Side-chain chemistry of a minibinder against a pyridoxamine 5'-phosphate oxidase family protein

A surface that mixes hydrophobic side chains, charges and exposed backbone poses a chemical problem: a binder must cover the oily parts without stranding polar groups away from water. Here a 70-residue helical minibinder faced such a site on a pyridoxamine 5'-phosphate oxidase family protein from Microbacteriaceae. All structures and binding effects were predicted, not measured, and may be mistaken.

Target: MGHNDAHAEFTKGVTMPTTELTEEHSMQLVADALVGRIVTAVGSVASIHPVSHTVVDGSIYFRTIPGDKLAALTVNAAVLFEADEIGEGSAWSVIVHGRARRLDDEPDELARISPQLRDPFIRGRRDAVVEVIPESISGRRFEPAEEDDDEVVIEPTD

Starting binder: SKTYEEQKKELFEELEEALEKMKNGDRSKKTLKKAEETVGRLFQFFPEVMDDEHWLNLAELVKKLKREMQ

Co-folded model of the target and the binder:
């Protein structure tokens, strides 16, 4: 008849354990990440843009070159920001749905935030500064498969 | 003015210089911030570095040093 071990079989490598992160933890991971990506859309066409970002006061900031397509696409637009990292023992991914705006015409706010931003690409030139104001934040942590090697495997017996 | 490849090379040199200082004992937040920023600027303005083993190795080293220094 059956084996008394009633544990369900863990299918190694088929699914990875995932944990939903709080918004606070998700933004801390974004703040610590070295790189991120902005997704913009024109009609049904989406474009992905690498960005060097900084998190200040719960918003995501980056500099870009005035006159660039990215600068034009972030004047006042719904965007998606994504960051992720694959490390030893775990991986994480954060997706931020937000609204991008330019700070070029906000001199008091720009003066306050600029010391906390990364350096411009071309020193001595004025950059476009974009703020992404989060509207929803989704973070997940994934456990790589090799961390499952001590999982109990439950087989049907008999 | 400077070519695309010259600008990319300068950023790599800045990143390598910052990492060399850290390897030689510099534990200041200023030098760590410079390394982090330079990794990010390379990614944003020279996105082909995503497939560049050298950039990938330097970025991983920055992440390791950041963890060790905090």
């Amino acid at each position: 008849m059956g084996h008394n071990d009633a544990h369900a079989e863990f299918t190694k490598g088929v699914t990875m354990p995932t944990t939903e992160l709080t918004e606070e933890h998700s933004m801390q991971l974004v703040a610590d990440a070295l790189v991120g990506r902005i997704v913009t859309a024109v009609g049904s066409v989406a474009s992905i843009h690498p960005v060097s970002h900084t998190v200040v006061d719960g918003s995501i900031y980056f500099r870009t070159i005035p006159g660039d397509k990215l600068a034009a696409l972030t004047v006042n637009a719904a965007v998606l920001f994504e960051a992720d990292e694959i490390g030893e023992g775990s991986a994480w991914s954060v997706i931020v749905h937000g609204r991008a705006r330019r700070l070029d015409d906000e001199p008091d706010e720009l003066a306050r935030i600029s010391p906390q931003l990364r350096d411009p690409f071309i020193r001595g030139r004025r950059d476009a500064v974009v703020e992404v104001i989060p509207e929803s934040i989704s973070g997940r942590r994934f456990e790589p498969a090799e961390e499952d090697d001590d999982e109990v495997v439950i087989e049907p017996t008999d | 003015s400077k070519t695309y490849e010259e600008q990319k090379k300068e950023l790599f040199e800045e990143l390598e210089e910052a990492l060399e200082k850290m390897k030689n004992g510099d534990r200041s937040k200023k030098t760590l911030k410079k390394a982090e920023e330079t990794v990010g600027r390379l990614f944003q303005f020279f996105p082909e570095v995503m497939d560049d083993e050298h950039w990938l190795n330097l970025a991983e080293l920055v992440k390791k040093l950041k963890r060790e220094m905090q």

The binder's second helix made most of the contacts. Each design was built on and compared with the reference, the best design so far, initially the starting binder.

Design 1. Binder Arg41, in helix 2, was mutated to Tyr. The arginine had rested on target Phe121 and hydrogen-bonded to the backbone of Asp119 and Pro120. The modelled interaction got much stronger, making this the reference. Tyrosine kept the Phe121 and Asp119 contacts and reached target Ser52, while binder Lys33 gained a salt bridge to Asp119. The ring may have seated the helix better.

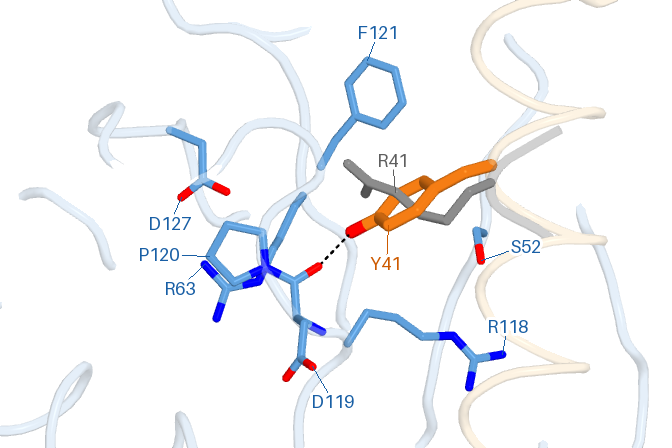
Arg41 to Tyr, with the old side chain gray, the new one orange and target residues, including Ser52, Asp119 and Phe121, blue. Only one of the repeated predictions is pictured each time, with dashes for its possible hydrogen bonds; some don't hold up in repeat predictions, and the text doesn't count them.

Design 2. The binder mutations were Tyr41 to Arg, Phe43 to Ala and Gln44 to Phe. On the target, Tyr41 had touched Ser52, Asp119 and Phe121; Phe43, Val35, Arg37 and Pro50; and Gln44, Pro50, Val51 and the backbone of Ser52 and Arg63. The combination was computed to be highly unfavorable. No reliable complex emerged, and no single mutation could be blamed.

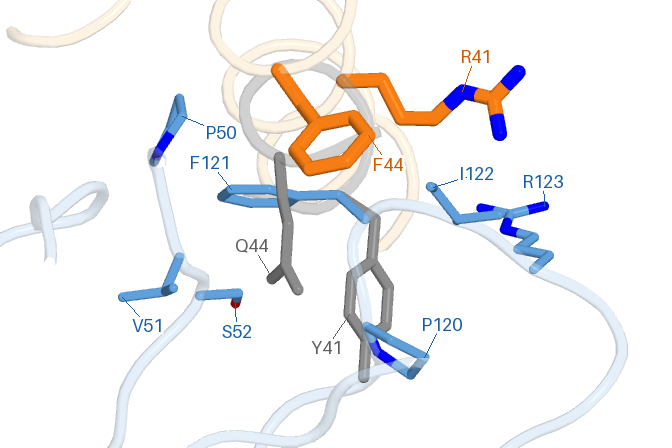
Gln44 to Phe and Tyr41 to Arg, with target Pro50, Val51, Ser52 and Phe121.

Design 3. Binder Leu11 went to Lys, Glu37 to Asp and Phe43 to Trp. Leu11, in helix 1, had touched target Phe121; Glu37, Arg118 and Asp119; and Phe43, Val35, Arg37 and Pro50. The modelled interaction got stronger, and all three mutations entered the reference. Trp43 added hydrogen bonds to the backbone of target Gly36 and Val51, and Asp37 formed a salt bridge with Arg118. Lys11 made no lasting contact, and Tyr41 lost Ser52 and its Asp119 bond. The new polar pairings plausibly outweighed the losses, though no mutation was isolated.

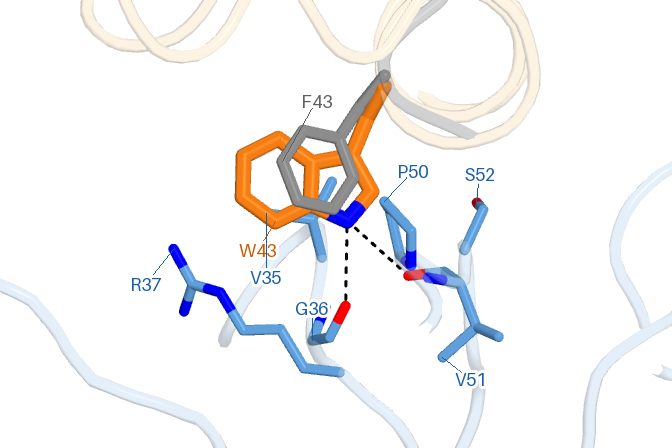
Phe43 to Trp, with target Val35, Gly36, Arg37, Pro50 and Val51.

Design 4. Binder Glu36, which lay against target Leu34, was mutated to Ile. The modelled interaction was essentially unchanged, so the reference kept glutamate. Isoleucine touched both Leu34 and Arg118, but binder Lys63 left Leu34, perhaps an even trade.

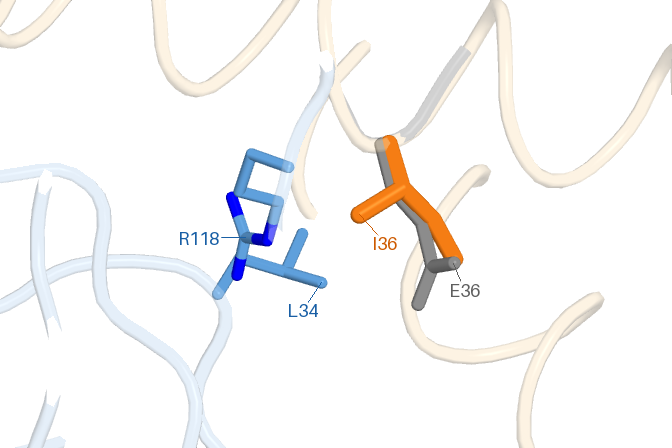
Glu36 to Ile, with target Leu34 and Arg118.

Design 5. Binder Gln44 was mutated to Met. The glutamine had touched target Val51 and Phe121 and hydrogen-bonded to the backbone of Ser52 and Arg63. This was computed to be very unfavorable, and the binder could not be placed with confidence. Methionine has a similar length but no amide, so it probably left those backbone groups unsatisfied.

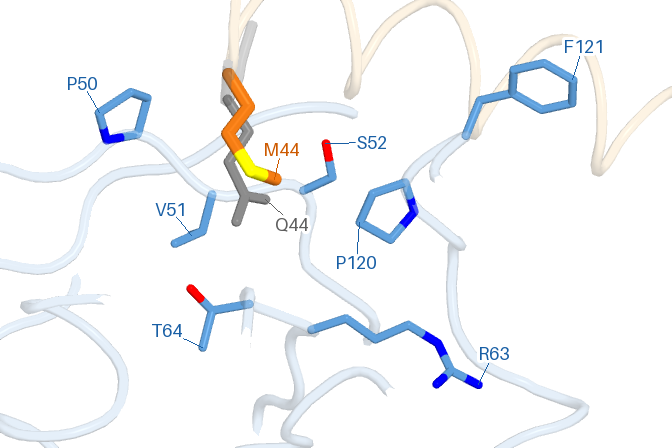
Gln44 to Met, with target Val51, Ser52, Arg63 and Phe121.

Design 6. This binder combined Phe45 to Tyr, Met50 to Glu and Leu61 to Glu. Phe45 had lain against target Ile65 and Phe121; the others, in helices 3 and 4, had no persistent target contact. The modelled interaction got far weaker, with no dependable binding arrangement. The new charges may have disturbed the binder's own packing, or the hydroxyl may have suited its hydrophobic neighbors poorly.

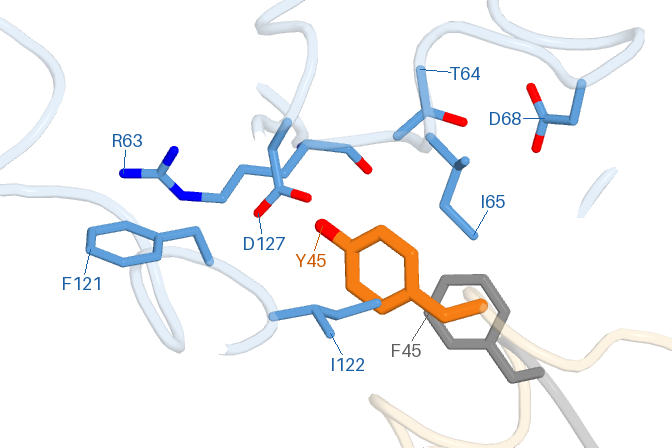
Phe45 to Tyr, with target Ile65, Asp68 and Phe121.

Design 7. Binder Phe45 to Tyr now came with Lys33 to Ser and Glu36 to Lys. Phe45 had touched target Ile65 and Phe121; Lys33, Asp119 and the Leu117 backbone; and Glu36, Leu34. The set was computed to be unfavorable. Tyr45 retained only Ile65, Ser33 made no stable contact, and Lys36 formed a backbone hydrogen bond with target Arg118. Losing either the Lys33 salt bridge or the aromatic packing could have contributed.

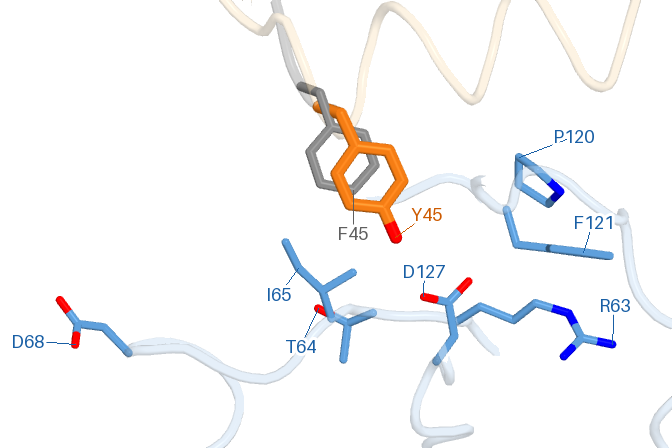
Phe45 to Tyr, with target Ile65, Pro120 and Phe121.

Design 8. Binder Trp43 was mutated to His. The indole had covered target Val35, Gly36, Arg37, Pro50 and Val51. The modelled interaction got much weaker. Histidine preserved the Gly36 hydrogen bond but lost the Val51 bond and the Arg37 contact, suggesting that its ring was too small to span the patch.

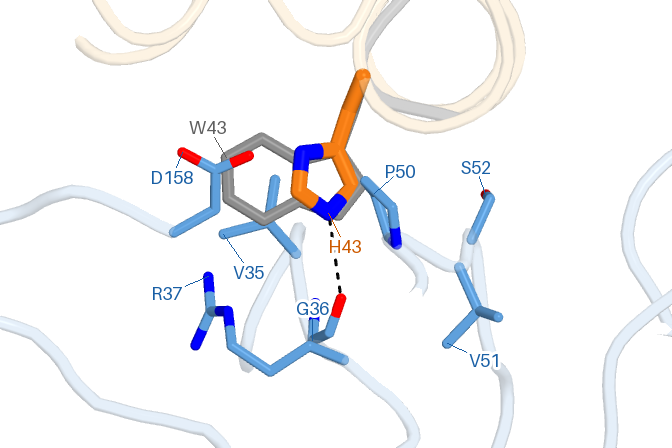
Trp43 to His, with target Gly36, Arg37, Pro50 and Val51.

Design 9. Binder Phe45, the partner of target Ile65 and Phe121, was mutated to Met. The change was computed to be strongly unfavorable. Methionine reached only Phe121, and binder Lys33 and Asp37 lost their salt bridges, although Glu36 gained one to target Arg118. A rigid ring probably braced this region better than a flexible chain.

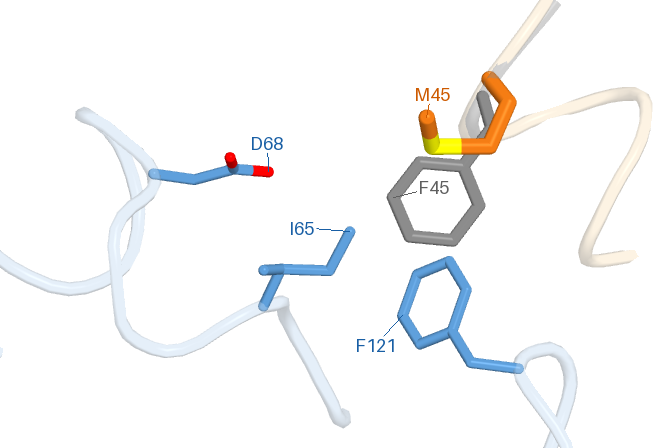
Phe45 to Met, with target Ile65, Asp68 and Phe121.

Design 10. Binder Gln44, hydrogen-bonded to the backbone of target Ser52 and Arg63, was mutated to Trp. The modelled interaction weakened sharply, and no trustworthy placement was found. The indole was probably too bulky and unable to reproduce the amide's bonding.

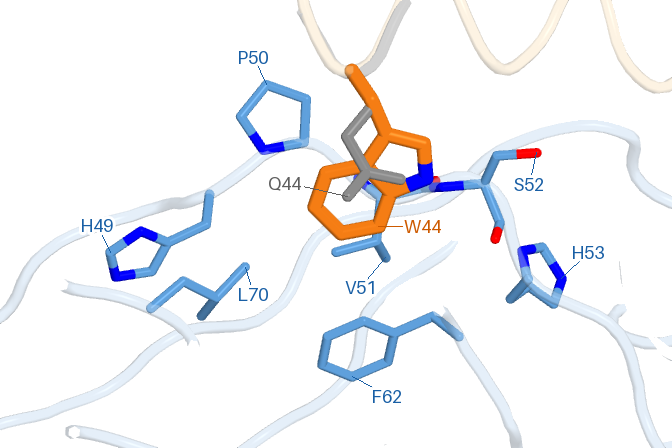
Gln44 to Trp, laid onto the earlier design's pose, with target Pro50, Val51 and Ser52.

Design 11. Binder Trp43 went to Arg, Gln44 to Phe and Glu48 to Gly. Trp43 had covered the patch around target Val35 and Pro50, Gln44 had bonded to Ser52 and Arg63, and Glu48, in helix 3, had no regular target partner. The result was computed to be highly unfavorable, with the binding geometry unresolved. Replacing adjacent interface residues was the likely cause, though glycine can also loosen a helix.

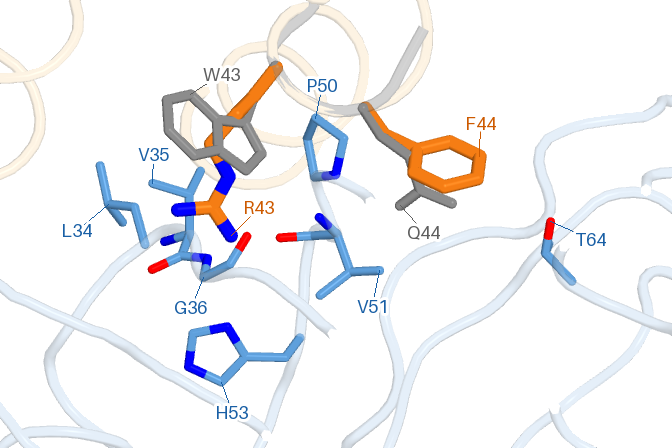
Trp43 to Arg and Gln44 to Phe, laid onto the earlier design's pose, with target Val35, Pro50 and Val51.

Design 12. Binder Trp43, which both packed against the target and bonded to its Gly36 and Val51 backbone, was mutated to Ile. A far weaker modelled interaction followed. Isoleucine touched only target Val35 and Pro50, so hydrophobicity alone apparently could not replace a broad ring with a polar group.

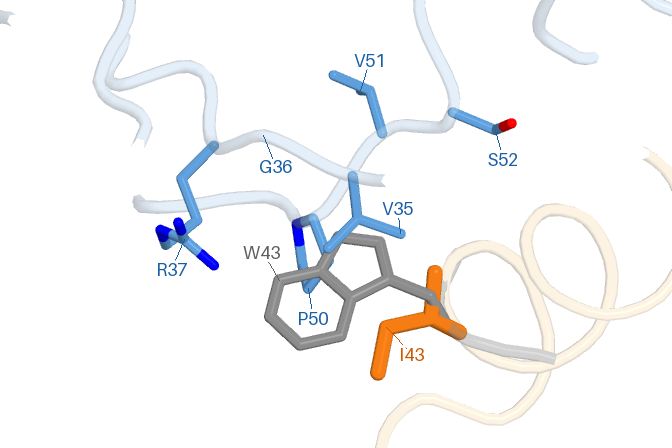
Trp43 to Ile, with target Val35, Gly36, Pro50 and Val51.

Design 13. Binder Glu36, beside target Leu34, was mutated to Leu. This was computed to be very unfavorable, and no convincing complex was obtained. The contacts did not explain why leucine differed so much from isoleucine.

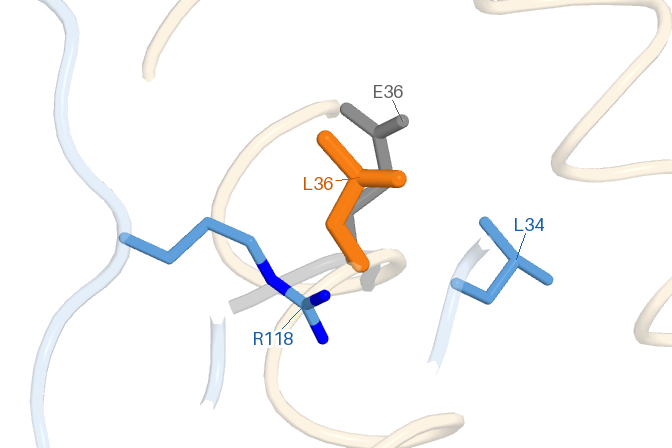
Glu36 to Leu, with target Leu34 and Arg118.

Design 14. Binder Tyr41, by now touching only target Phe121, was mutated to Gln. The modelled interaction got stronger, and this became the reference. Glutamine kept Phe121 and hydrogen-bonded to the backbone of Asp119 and Pro120, while binder Gln7 and Lys11 also engaged Phe121. Arg41 had made the same contacts as Gln41 yet trailed tyrosine, so the shorter neutral side chain or the intervening mutations may have mattered.

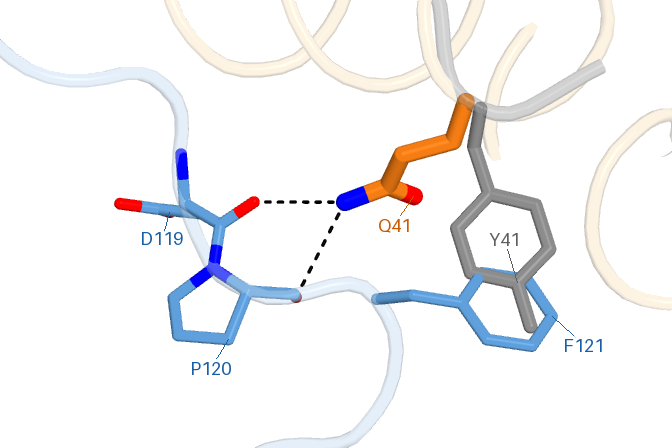
Tyr41 to Gln, with target Asp119, Pro120 and Phe121.

Design 15. Binder Trp43, resting on target Val35, Arg37, Pro50 and Val51, was mutated to Tyr. The change was computed to be roughly neutral, and tryptophan stayed. Tyrosine lost the Val51 hydrogen bond but kept most of the packing and bonded to Arg37 and the Gly36 backbone. Unlike histidine and isoleucine, it still reached Arg37, which may explain the tolerance.

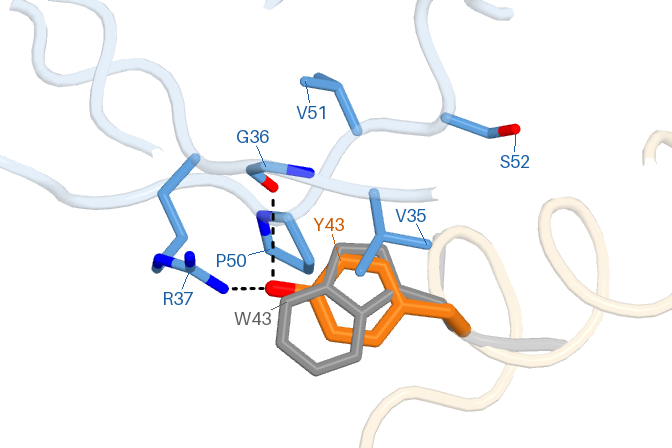
Trp43 to Tyr, with target Val35, Gly36, Arg37 and Pro50.

Design 16. Binder Asp37, salt-bridged to target Arg118 but close to the like-charged Asp119, was mutated to Lys. The modelled interaction got much weaker. Lysine paired with Asp119 instead of Arg118, binder Lys33 lost its bonds to Leu117 and Asp119, and Gln41 lost its bond to Pro120. Relieving a local repulsion apparently cost a wider polar network.

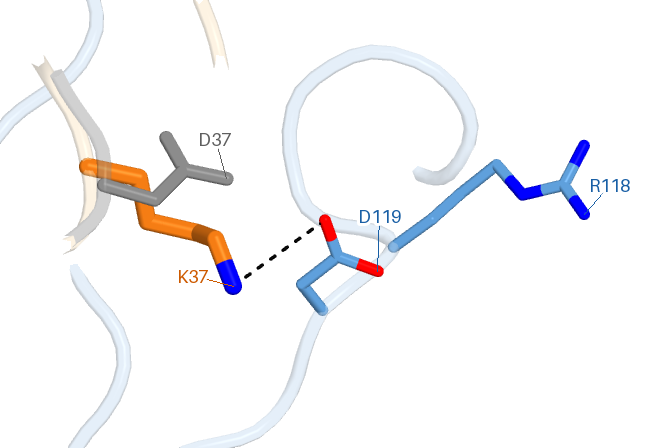
Asp37 to Lys, with target Arg118 and Asp119.

The best overall was design 14, with a modelled interaction far stronger than the starting binder's. It carried Leu11 to Lys, Glu37 to Asp, Arg41 to Gln and Phe43 to Trp.

Final binder: SKTYEEQKKEKFEELEEALEKMKNGDRSKKTLKKAEDTVGQLWQFFPEVMDDEHWLNLAELVKKLKREMQ

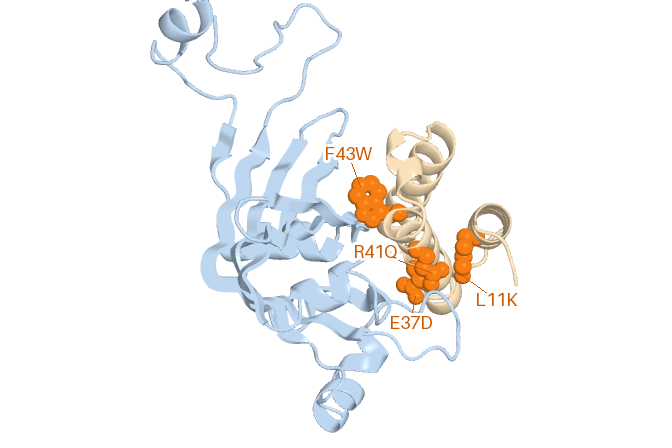
The whole final complex, with the target pale blue, the binder pale orange and side chains that differ from the start as orange spheres.

The predictions favored an interface carried by binder helix 2. Position 43 needed a large aromatic able to hydrogen-bond, Trp or Tyr, reaching from target Pro50 to Arg37. Position 44 was best served by the Gln amide against the backbone of target Ser52 and Arg63, and position 45 by Phe against Ile65 and Phe121. Along the target loop from Leu117 to Phe121, the favored binder residues were Lys33, Asp37 and Gln41. The predictions argued against smaller side chains at 43, hydrophobic replacements at 44, methionine at 45, leucine at 36 and a positive charge at 37.